# Antibody Fv variants against a bacterial mRNA interferase

The target, a bacterial mRNA interferase: MVDYQWGVFWANLDPARGSEQAGVRPVLVVSVEEVNKVLPVLTVLSLTSLKEGRKIYPVEVFLPASETGLPRDSIAMAYQIRSIAKSRLGEKCGAIVSASLREQIRSAVKLYLDL

The starting antibody Fv: VH: EVQLVESGGGLVQPGGSLRLSCAASGFTFSSYEMNWVRQAPGKGLEWVGEIRSKNNSYTTHYAESVKGRFTISRDDSKNSLYLQMNSLKTEDTAVYYCARLFPGFDRSRGYFDYDAPWGQGTTVTVSS VL: DIVMTQTPLSLSVTPGQPASISCKSSQSLKQENFGSSLNWVLQKPGQSPQRLIYEVSNRDSGVPDRFSGSGSGTDFTLKISRVEAEDVGVYYCMQLLVPTTFGQGTKLEIK

A model of the two together, with the target as the first chain:
């Protein structure tokens, strides 16, 4: 039994359109695990590396490598929310364990989606 | 109403130190990054540095002209921003402004806050 | 550091006539998934700076519609369609990538 929610996985996001994230990228599963168990899709947020000088908008969440197991400090992007097939998921590369980080991610998604 | 009020300016000799404060009110201070900007007499605006929010690890960045000499800190429990200035030079003479330059949440309900308030400024004079 | 270059550095304008201020950055201001973080700020005589325009083209509340911003990448423009006496002051462009930098300022005067 694989727990998807709050896991960070490599995922193939190709093909993509416009300003959507593309390529093999880390994604954070945010859909609730009860539903993840029965549907063939997951809802994810794309991650990007935190580069020097980058600003972190309110619809984004800073993910420290030390708290997530990711290879680099990263940003979760609520505006890159997307449903993907489970078959697109590759190897797990991290997780969001902290209750504080989980709440920050919920808040960014709520802000973006006007919930 | 959003307010930013700087204090702590004054006259100091070269090589001296001074600490500026900025008292914030009318917004959830801990949710915003804060900035110091200065203006030398008769000159343009110069960014001094920033301190990011708690959720962004309080990361600081500085202009090259002040790096190593100035330290920005904040106390979210007191809604206060600070600028510690050490090894002051005559070139540091300016009006120092506390400012919000980057958007944040307007309220806990997730609204973008477009306001970008500046304080009235506090004057630092570095002279023999 | 990204250098912001404003032209002209000084403008003298007859009331009712248009004005245009150019701001060029030494590097693209485009962020990965966002537009350019370019603001316009006005400092009226004896006052603290106040933002007029954020994210290239969005007017702040209370800013008259005769002010407009445009541009992308490295080239940005502030236009005032009809200058009024209350528009006097120094206009700065500023970019918000770290380190944040300002243009030199453009002093607008009424002729």
């Amino acid at each position: 039994m694989v727990d998807y929610q709050w896991g960070v996985f490599w995922a193939n996001l190709d093909p993509a359109r416009g300003s959507e994230q593309a390529g093999v990228r880390p994604v954070l599963v945010v859909s609730v695990e009860e539903v993840n168990k029965v549907l063939p899709v997951l809802t994810v947020l794309s991650l990007t590396s935190l580069k020097e000088g980058r600003k972190i908008y309110p619809v984004e969440v800073f993910l420290p490598a030390s708290e997530t197991g990711l290879p680099r400090d990263s940003i979760a992007m609520a505006y890159q929310i997307r449903s993907i097939a489970k078959s697109r998921l590759g190897e797990k590369c991290g997780a969001i364990v902290s209750a504080s980080l989980r709440e920050q991610i919920r808040s960014a998604v709520k802000l973006y989606l006007d919930l | 109403e959003v307010q930013l009020v700087e204090s702590g300016g004054g006259l100091v000799q070269p090589g001296g130190s001074l600490r500026l404060s900025c008292a914030a009110s009318g917004f959830t201070f801990s949710s915003y990054e804060m900035n110091w900007v200065r203006q030398a007499p008769g000159k343009g605006l110069e960014w001094v540095g920033e301190i990011r929010s708690k959720n962004n690890s309080y990361t600081t960045h500085y202009a090259e002209s002040v790096k190593g000499r100035f330290t920005i800190s904040r106390d979210d429990s007191k809604n206060s921003l600070y600028l510690q200035m050490n090894s002051l030079k005559t070139e540091d003479t300016a009006v120092y402004y506390c400012a919000r330059l980057f958007p944040g949440f307007d309220r806990s309900r997730g609204y973008f806050d477009y306001d970008a308030p500046w304080g009235q400024g506090t004057t630092v004079t570095v002279s023999s | 550091d990204i250098v912001m270059t404003q032209t002209p550095l000084s403008l003298s304008v007859t009331p009712g006539q248009p004005a245009s201020i150019s701001c060029k950055s030494s590097q693209s201001l485009k962020q990965e998934n966002f537009g350019s973080s370019l603001n316009w700020v006005l400092q009226k005589p004896g006052q603290s700076p106040q933002r007029l325009i954020y994210e290239v083209s969005n007017r702040d509340s209370g800013v008259p519609d005769r002010f407009s911003g445009s541009g992308s990448g490295t080239d940005f423009t502030l236009k005032i369609s009809r200058v009024e006496a209350e528009d006097v002051g120094v206009y700065y462009c500023m970019q918000l990538l770290v380190p944040t930098t300002f243009g030199q300022g453009t002093k607008l005067e009424i002729k």

Numbering runs sequentially along each chain rather than following an antibody scheme. Binder residues are marked VH or VL, and unmarked residues belong to the target. All structures and binding changes described here are computed, not measured in the laboratory.

The site centres on the target loop from Gly53 to Pro58. In the starting model, Lys55 forms salt bridges with VH Glu33 and VH Glu50, while VH Phe102 lies along Lys55, Ile56 and Tyr57. VL Ser37 and VL Glu55 hydrogen-bond to Tyr57, and CDR-L1 extends to Tyr79. Each variant is made from, and compared with, the working design, meaning the best so far.

1. VH p.Phe102Leu, VH p.Gly104Leu and VL p.Asn33Ser together rank far lower and are dropped. In CDR-H3, they remove the aromatic ring covering the central loop and put bulk on a glycine near Pro58. In CDR-L1, they shorten a side chain resting against Tyr79. The variant has no reliably modelled pose, so its contacts are unknown and no single mutation can be blamed.

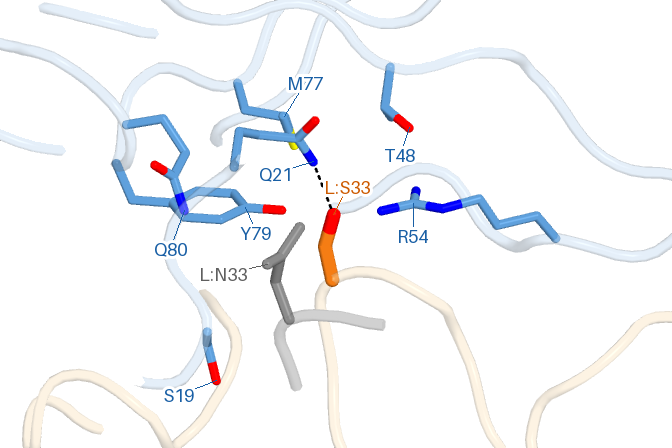
VL p.Asn33Ser near Tyr79 and Gln80, with the old side chain gray, the new one orange and target residues blue. In every panel, a dashed line is a polar contact in that particular model; the text counts only contacts that most of the models share.

2. The combination of VH p.Glu50Phe, VH p.Tyr111Phe and VL p.Glu32Asp is predicted to impair binding severely and is set aside. Beforehand, VH Glu50 pairs with Lys55, VH Tyr111 grazes Leu111, and VL Glu32 hydrogen-bonds to Thr48. Phenylalanine cannot balance the lysine's charge, a plausible cause, but the mutation is not isolated and the new pose is too uncertain to interpret.

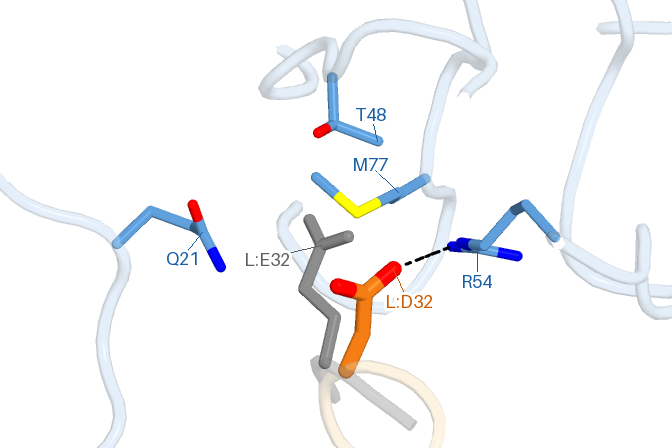
VL p.Glu32Asp beside Thr48, Gln21 and Arg54.

3. With VH p.Phe102Leu, VL p.Asn33Gly and VL p.Phe34Tyr, the predicted effect is strongly negative, and the starting design stays. VH Phe102 again loses its ring, VL Asn33 loses its side chain beside Tyr79, and VL Phe34 gains a hydroxyl amid Tyr57, Glu60 and Tyr79. No dependable pose results. The mutation shared with variant 1 casts suspicion on VH Leu102 without proving it responsible.

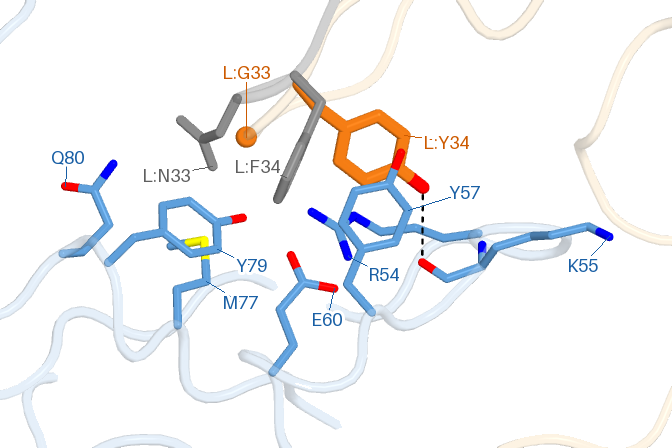
VL p.Phe34Tyr and VL p.Asn33Gly near Tyr57, Glu60 and Tyr79.

4. VH p.Ser57Arg is predicted to boost binding greatly and enters the working design. The serine in CDR-H2 only brushes Phe62, whereas arginine lies against that ring and forms a salt bridge with Glu67 on a target helix. Its long aliphatic stem and charged tip appear to suit these neighbouring aromatic and acidic residues. The gain comes despite the loss of a backbone hydrogen bond between VL Val98 and Gly53.

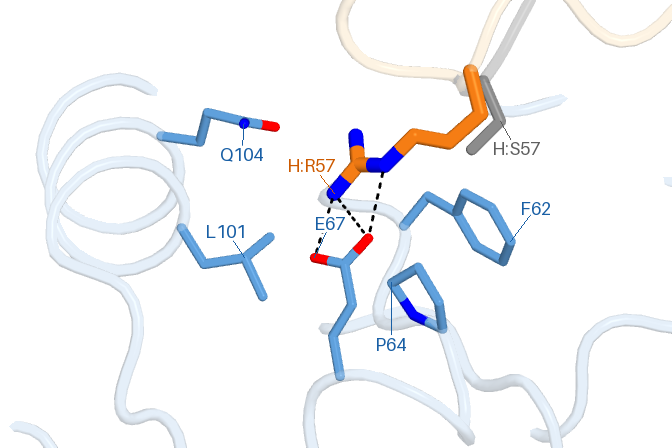
VH p.Ser57Arg with Phe62, Pro64 and Glu67.

5. VH p.Asn56Asp comes out far behind in the prediction and is not kept. Both side chains sit against Ile56, and their shapes are nearly identical, so the likely cost is holding a charge beside a hydrophobic residue. Nearby contacts also shift: VH Arg52 settles against Lys55, and VH Asn55 loses its packing with Gln104.

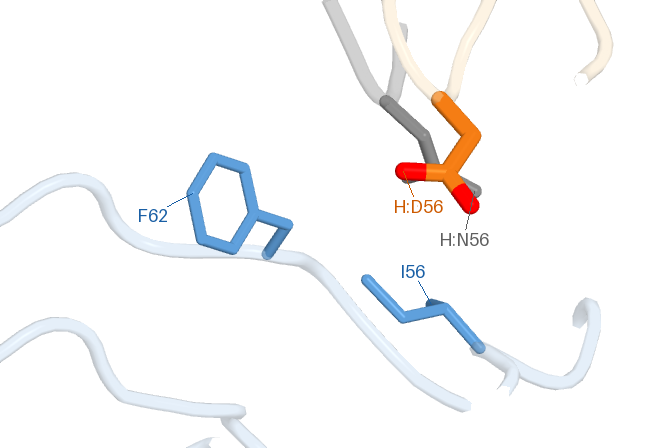
VH p.Asn56Asp beside Ile56 and Phe62.

6. VH p.Tyr111Arg ranks higher and is carried forward. Old and new side chains alike only skim the target's Leu111, so direct contacts do not explain the result. Elsewhere, VH Asn55 gains a hydrogen bond to Gln104 and VH Arg57 reaches Pro64, which may reflect a subtly different seating of the antibody.

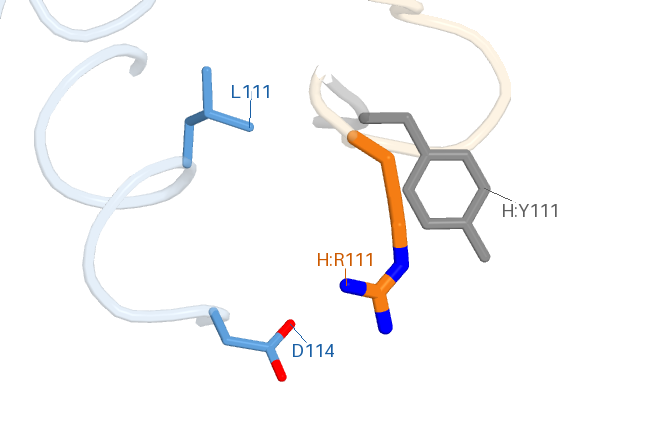
VH p.Tyr111Arg near the target's Leu111 and Asp114.

7. Together, VH p.Arg57Gly, VL p.Asn33Gly and VL p.Val98Arg are predicted to diminish binding sharply and are discarded. VH Gly57 gives up the Glu67 salt bridge and nearly all the packing with Phe62 and Pro64, while VL Gly33 scarcely reaches Tyr79. VL Arg98 hydrogen-bonds to the backbones of Gly53 and Arg54 but brings positive charge close to Lys55. A new salt bridge from VL Glu32 to Arg25 does not rescue the variant. Given variant 4, losing VH Arg57 probably contributes.

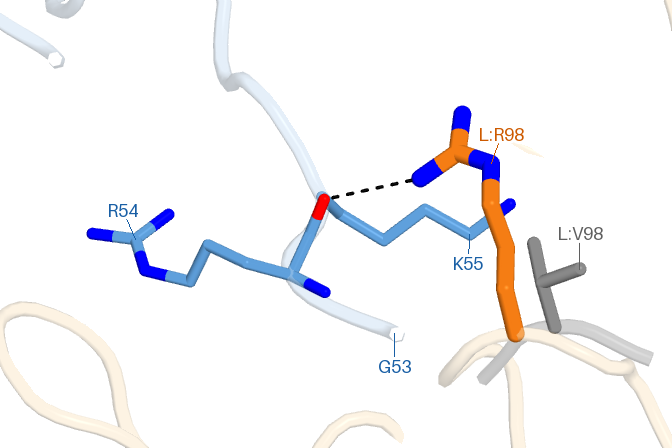
VL p.Val98Arg with Gly53, Arg54 and Lys55.

8. VH p.Phe105Val, VH p.Phe112Ile and VL p.Ser37Thr come out ahead in the prediction, and all join the working design. VH Val105 keeps only a light touch on Leu111. VH Ile112 retains Pro58 and Leu111 but releases Val59, and VL Thr37 lacks the serine's hydrogen bond to Tyr57. Meanwhile, VH Pro103 shifts from Tyr57 to Pro58, and VL Val98 regains its backbone bond to Gly53. Smaller branched side chains may let CDR-H3 settle more comfortably, though the credit belongs to the group.

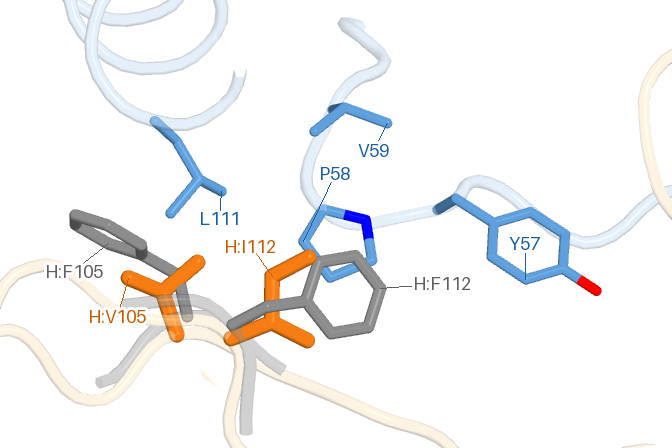
VH p.Phe112Ile and VH p.Phe105Val around Pro58, Val59 and Leu111.

9. VL p.Leu97Tyr ranks about level, so leucine stays. The leucine in CDR-L3 has only marginal contact with Gly53, while the tyrosine leans on Arg54. Aromatic rings often pair well with arginine, but this added contact brings no evident benefit.

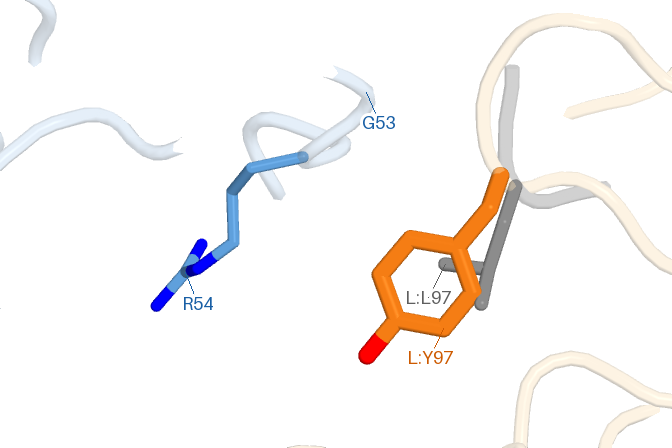
VL p.Leu97Tyr beside Gly53 and Arg54.

10. For VH p.Asn55Gln, the predicted effect is neutral, and the working design is unchanged. Either amide rests against Gln104 on a target helix, suggesting room for an extra methylene but no reward for it.

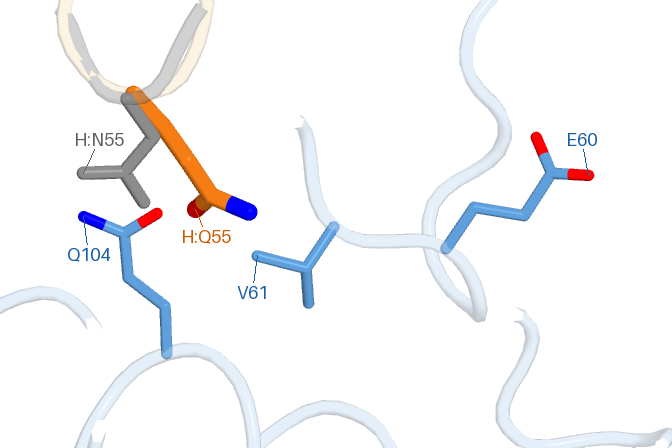
VH p.Asn55Gln near Gln104, Glu60 and Val61.

11. VL p.Thr37Ser leaves predicted binding much the same, and threonine is retained. The reversion turns a glancing contact with Tyr57 back into a hydrogen bond, and VL Asn33 gains one to Gln80. These bonds seem to add little, which points to the VH pair as the likelier source of the gain in variant 8.

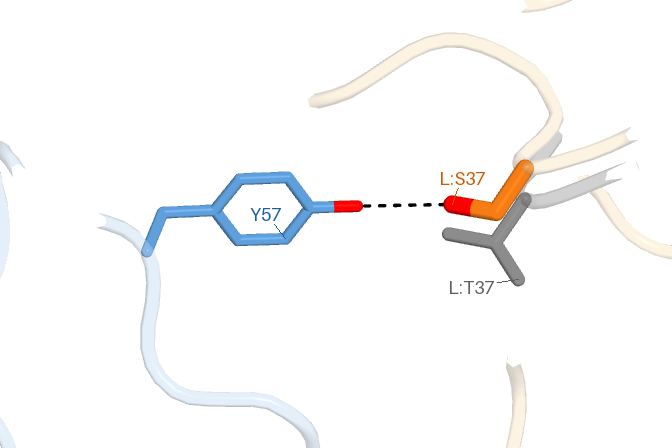
VL p.Thr37Ser beside Tyr57.

12. VL p.Val98Asp ranks far lower and is rejected. Aspartate still meets Gly53 but loses the backbone hydrogen bond to it. CDR-H2 contacts change too: VH Arg52 loses its bond to the Arg54 backbone and VH Asn55 its packing with Gln104, although VH Asn56 gains a bond to the Ile56 backbone. Variant 4 tolerates loss of the Gly53 bond, so the cost may lie more in stripping water from a carboxylate or in the wider rearrangement.

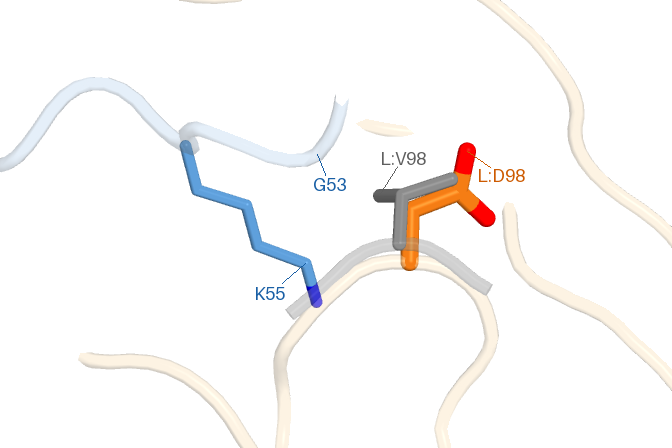
VL p.Val98Asp with Gly53 and Lys55.

13. VL p.Gln31Ile comes out roughly even in the prediction and is not adopted. Glutamine hydrogen-bonds to Tyr57, whereas isoleucine presses against Tyr57 and Arg54. Nonpolar contact apparently compensates for the lost bond.

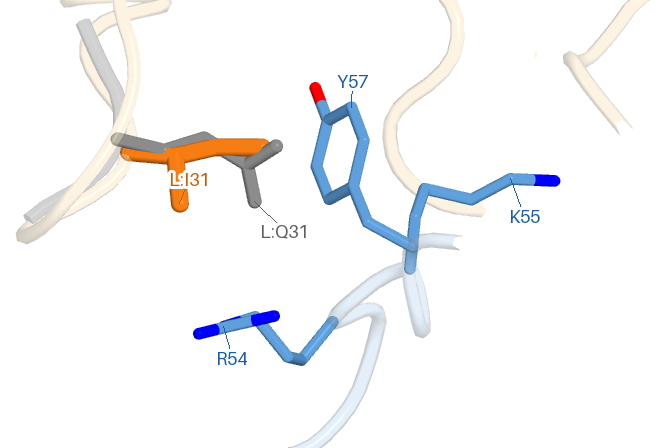
VL p.Gln31Ile near Arg54, Lys55 and Tyr57.

14. VH p.Asn56Phe, VH p.Arg111Gln and VH p.Ile112Val have a negative predicted effect and are left out. VH Phe56 keeps the Ile56 contact and adds Phe62, and the shorter VH Val112 still meets Pro58 and Leu111. In the current working design, VH Arg111 forms a salt bridge with Asp114, which neutral glutamine cannot preserve. That loss may outweigh the added contacts, including new VL hydrogen bonds to Gln21 and the Lys55 backbone, but the mutations cannot be judged separately.

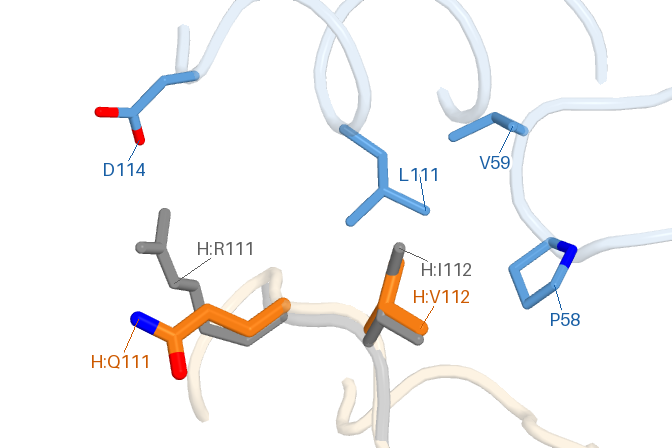
VH p.Ile112Val and VH p.Arg111Gln with Pro58, Leu111 and Asp114.

15. VL p.Phe34Trp makes no appreciable difference to the ranking, so phenylalanine remains. The larger indole preserves packing with Tyr57 and Tyr79, extends to Val59 and Glu60, and the residue hydrogen-bonds to Glu60 and Tyr79. The smaller ring may already supply what this patch needs.

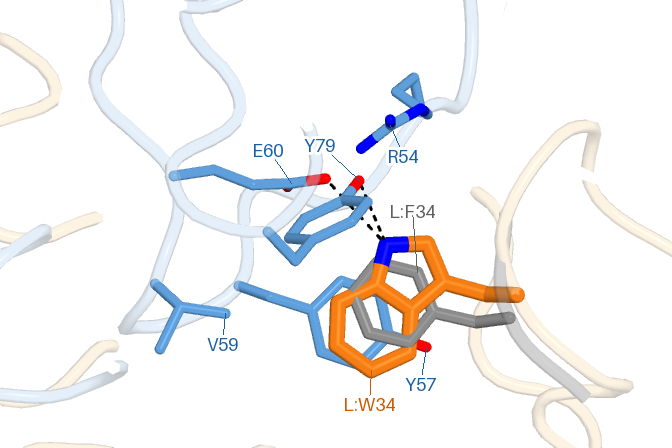
VL p.Phe34Trp among Tyr57, Val59, Glu60 and Tyr79.

The best design overall is variant 8, which ranks far higher than the start and has a confidently predicted interface. It carries VH p.Ser57Arg, VH p.Phe105Val, VH p.Tyr111Arg, VH p.Phe112Ile and VL p.Ser37Thr.

Its sequence: VH: EVQLVESGGGLVQPGGSLRLSCAASGFTFSSYEMNWVRQAPGKGLEWVGEIRSKNNRYTTHYAESVKGRFTISRDDSKNSLYLQMNSLKTEDTAVYYCARLFPGVDRSRGRIDYDAPWGQGTTVTVSS VL: DIVMTQTPLSLSVTPGQPASISCKSSQSLKQENFGSTLNWVLQKPGQSPQRLIYEVSNRDSGVPDRFSGSGSGTDFTLKISRVEAEDVGVYYCMQLLVPTTFGQGTKLEIK

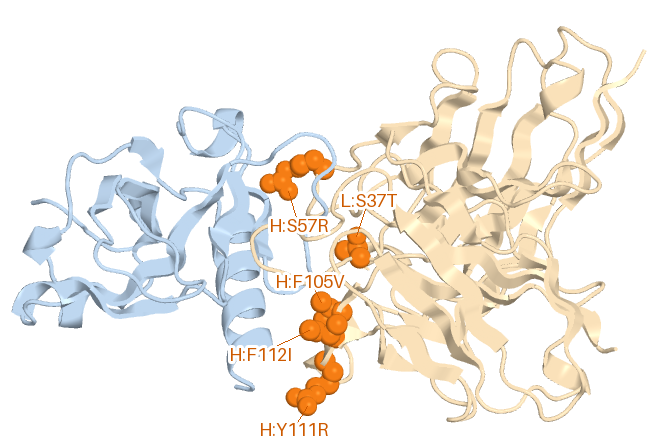
The final complex, with the target pale blue, the binder pale orange and side chains that differ from the start as orange spheres.

Against this target, the predictions favor a binder that surrounds the central loop and offers positive charges to the acids beyond it. The clearest preference is for arginine at VH 57, spanning Phe62, Pro64 and Glu67, followed by arginine at VH 111 near Asp114. VH Val105 and VH Ile112, taken together, appear preferable to phenylalanines around Pro58 and Leu111.

The modelled core keeps acids at VH 33 and VH 50 for Lys55, an aromatic ring at VH 102 along the loop, and another at VL 34 against Tyr57 and Tyr79, although their individual contributions are not isolated. The predictions disfavor aspartate in place of the neutral VH Asn56 or VL Val98, as well as combinations that remove VH Glu50, VH Arg57 or VH Phe102. They tolerate the single mutations tried at VH 55 and at VL 31, 34, 37 and 97, where extra contacts alone do not improve predicted binding.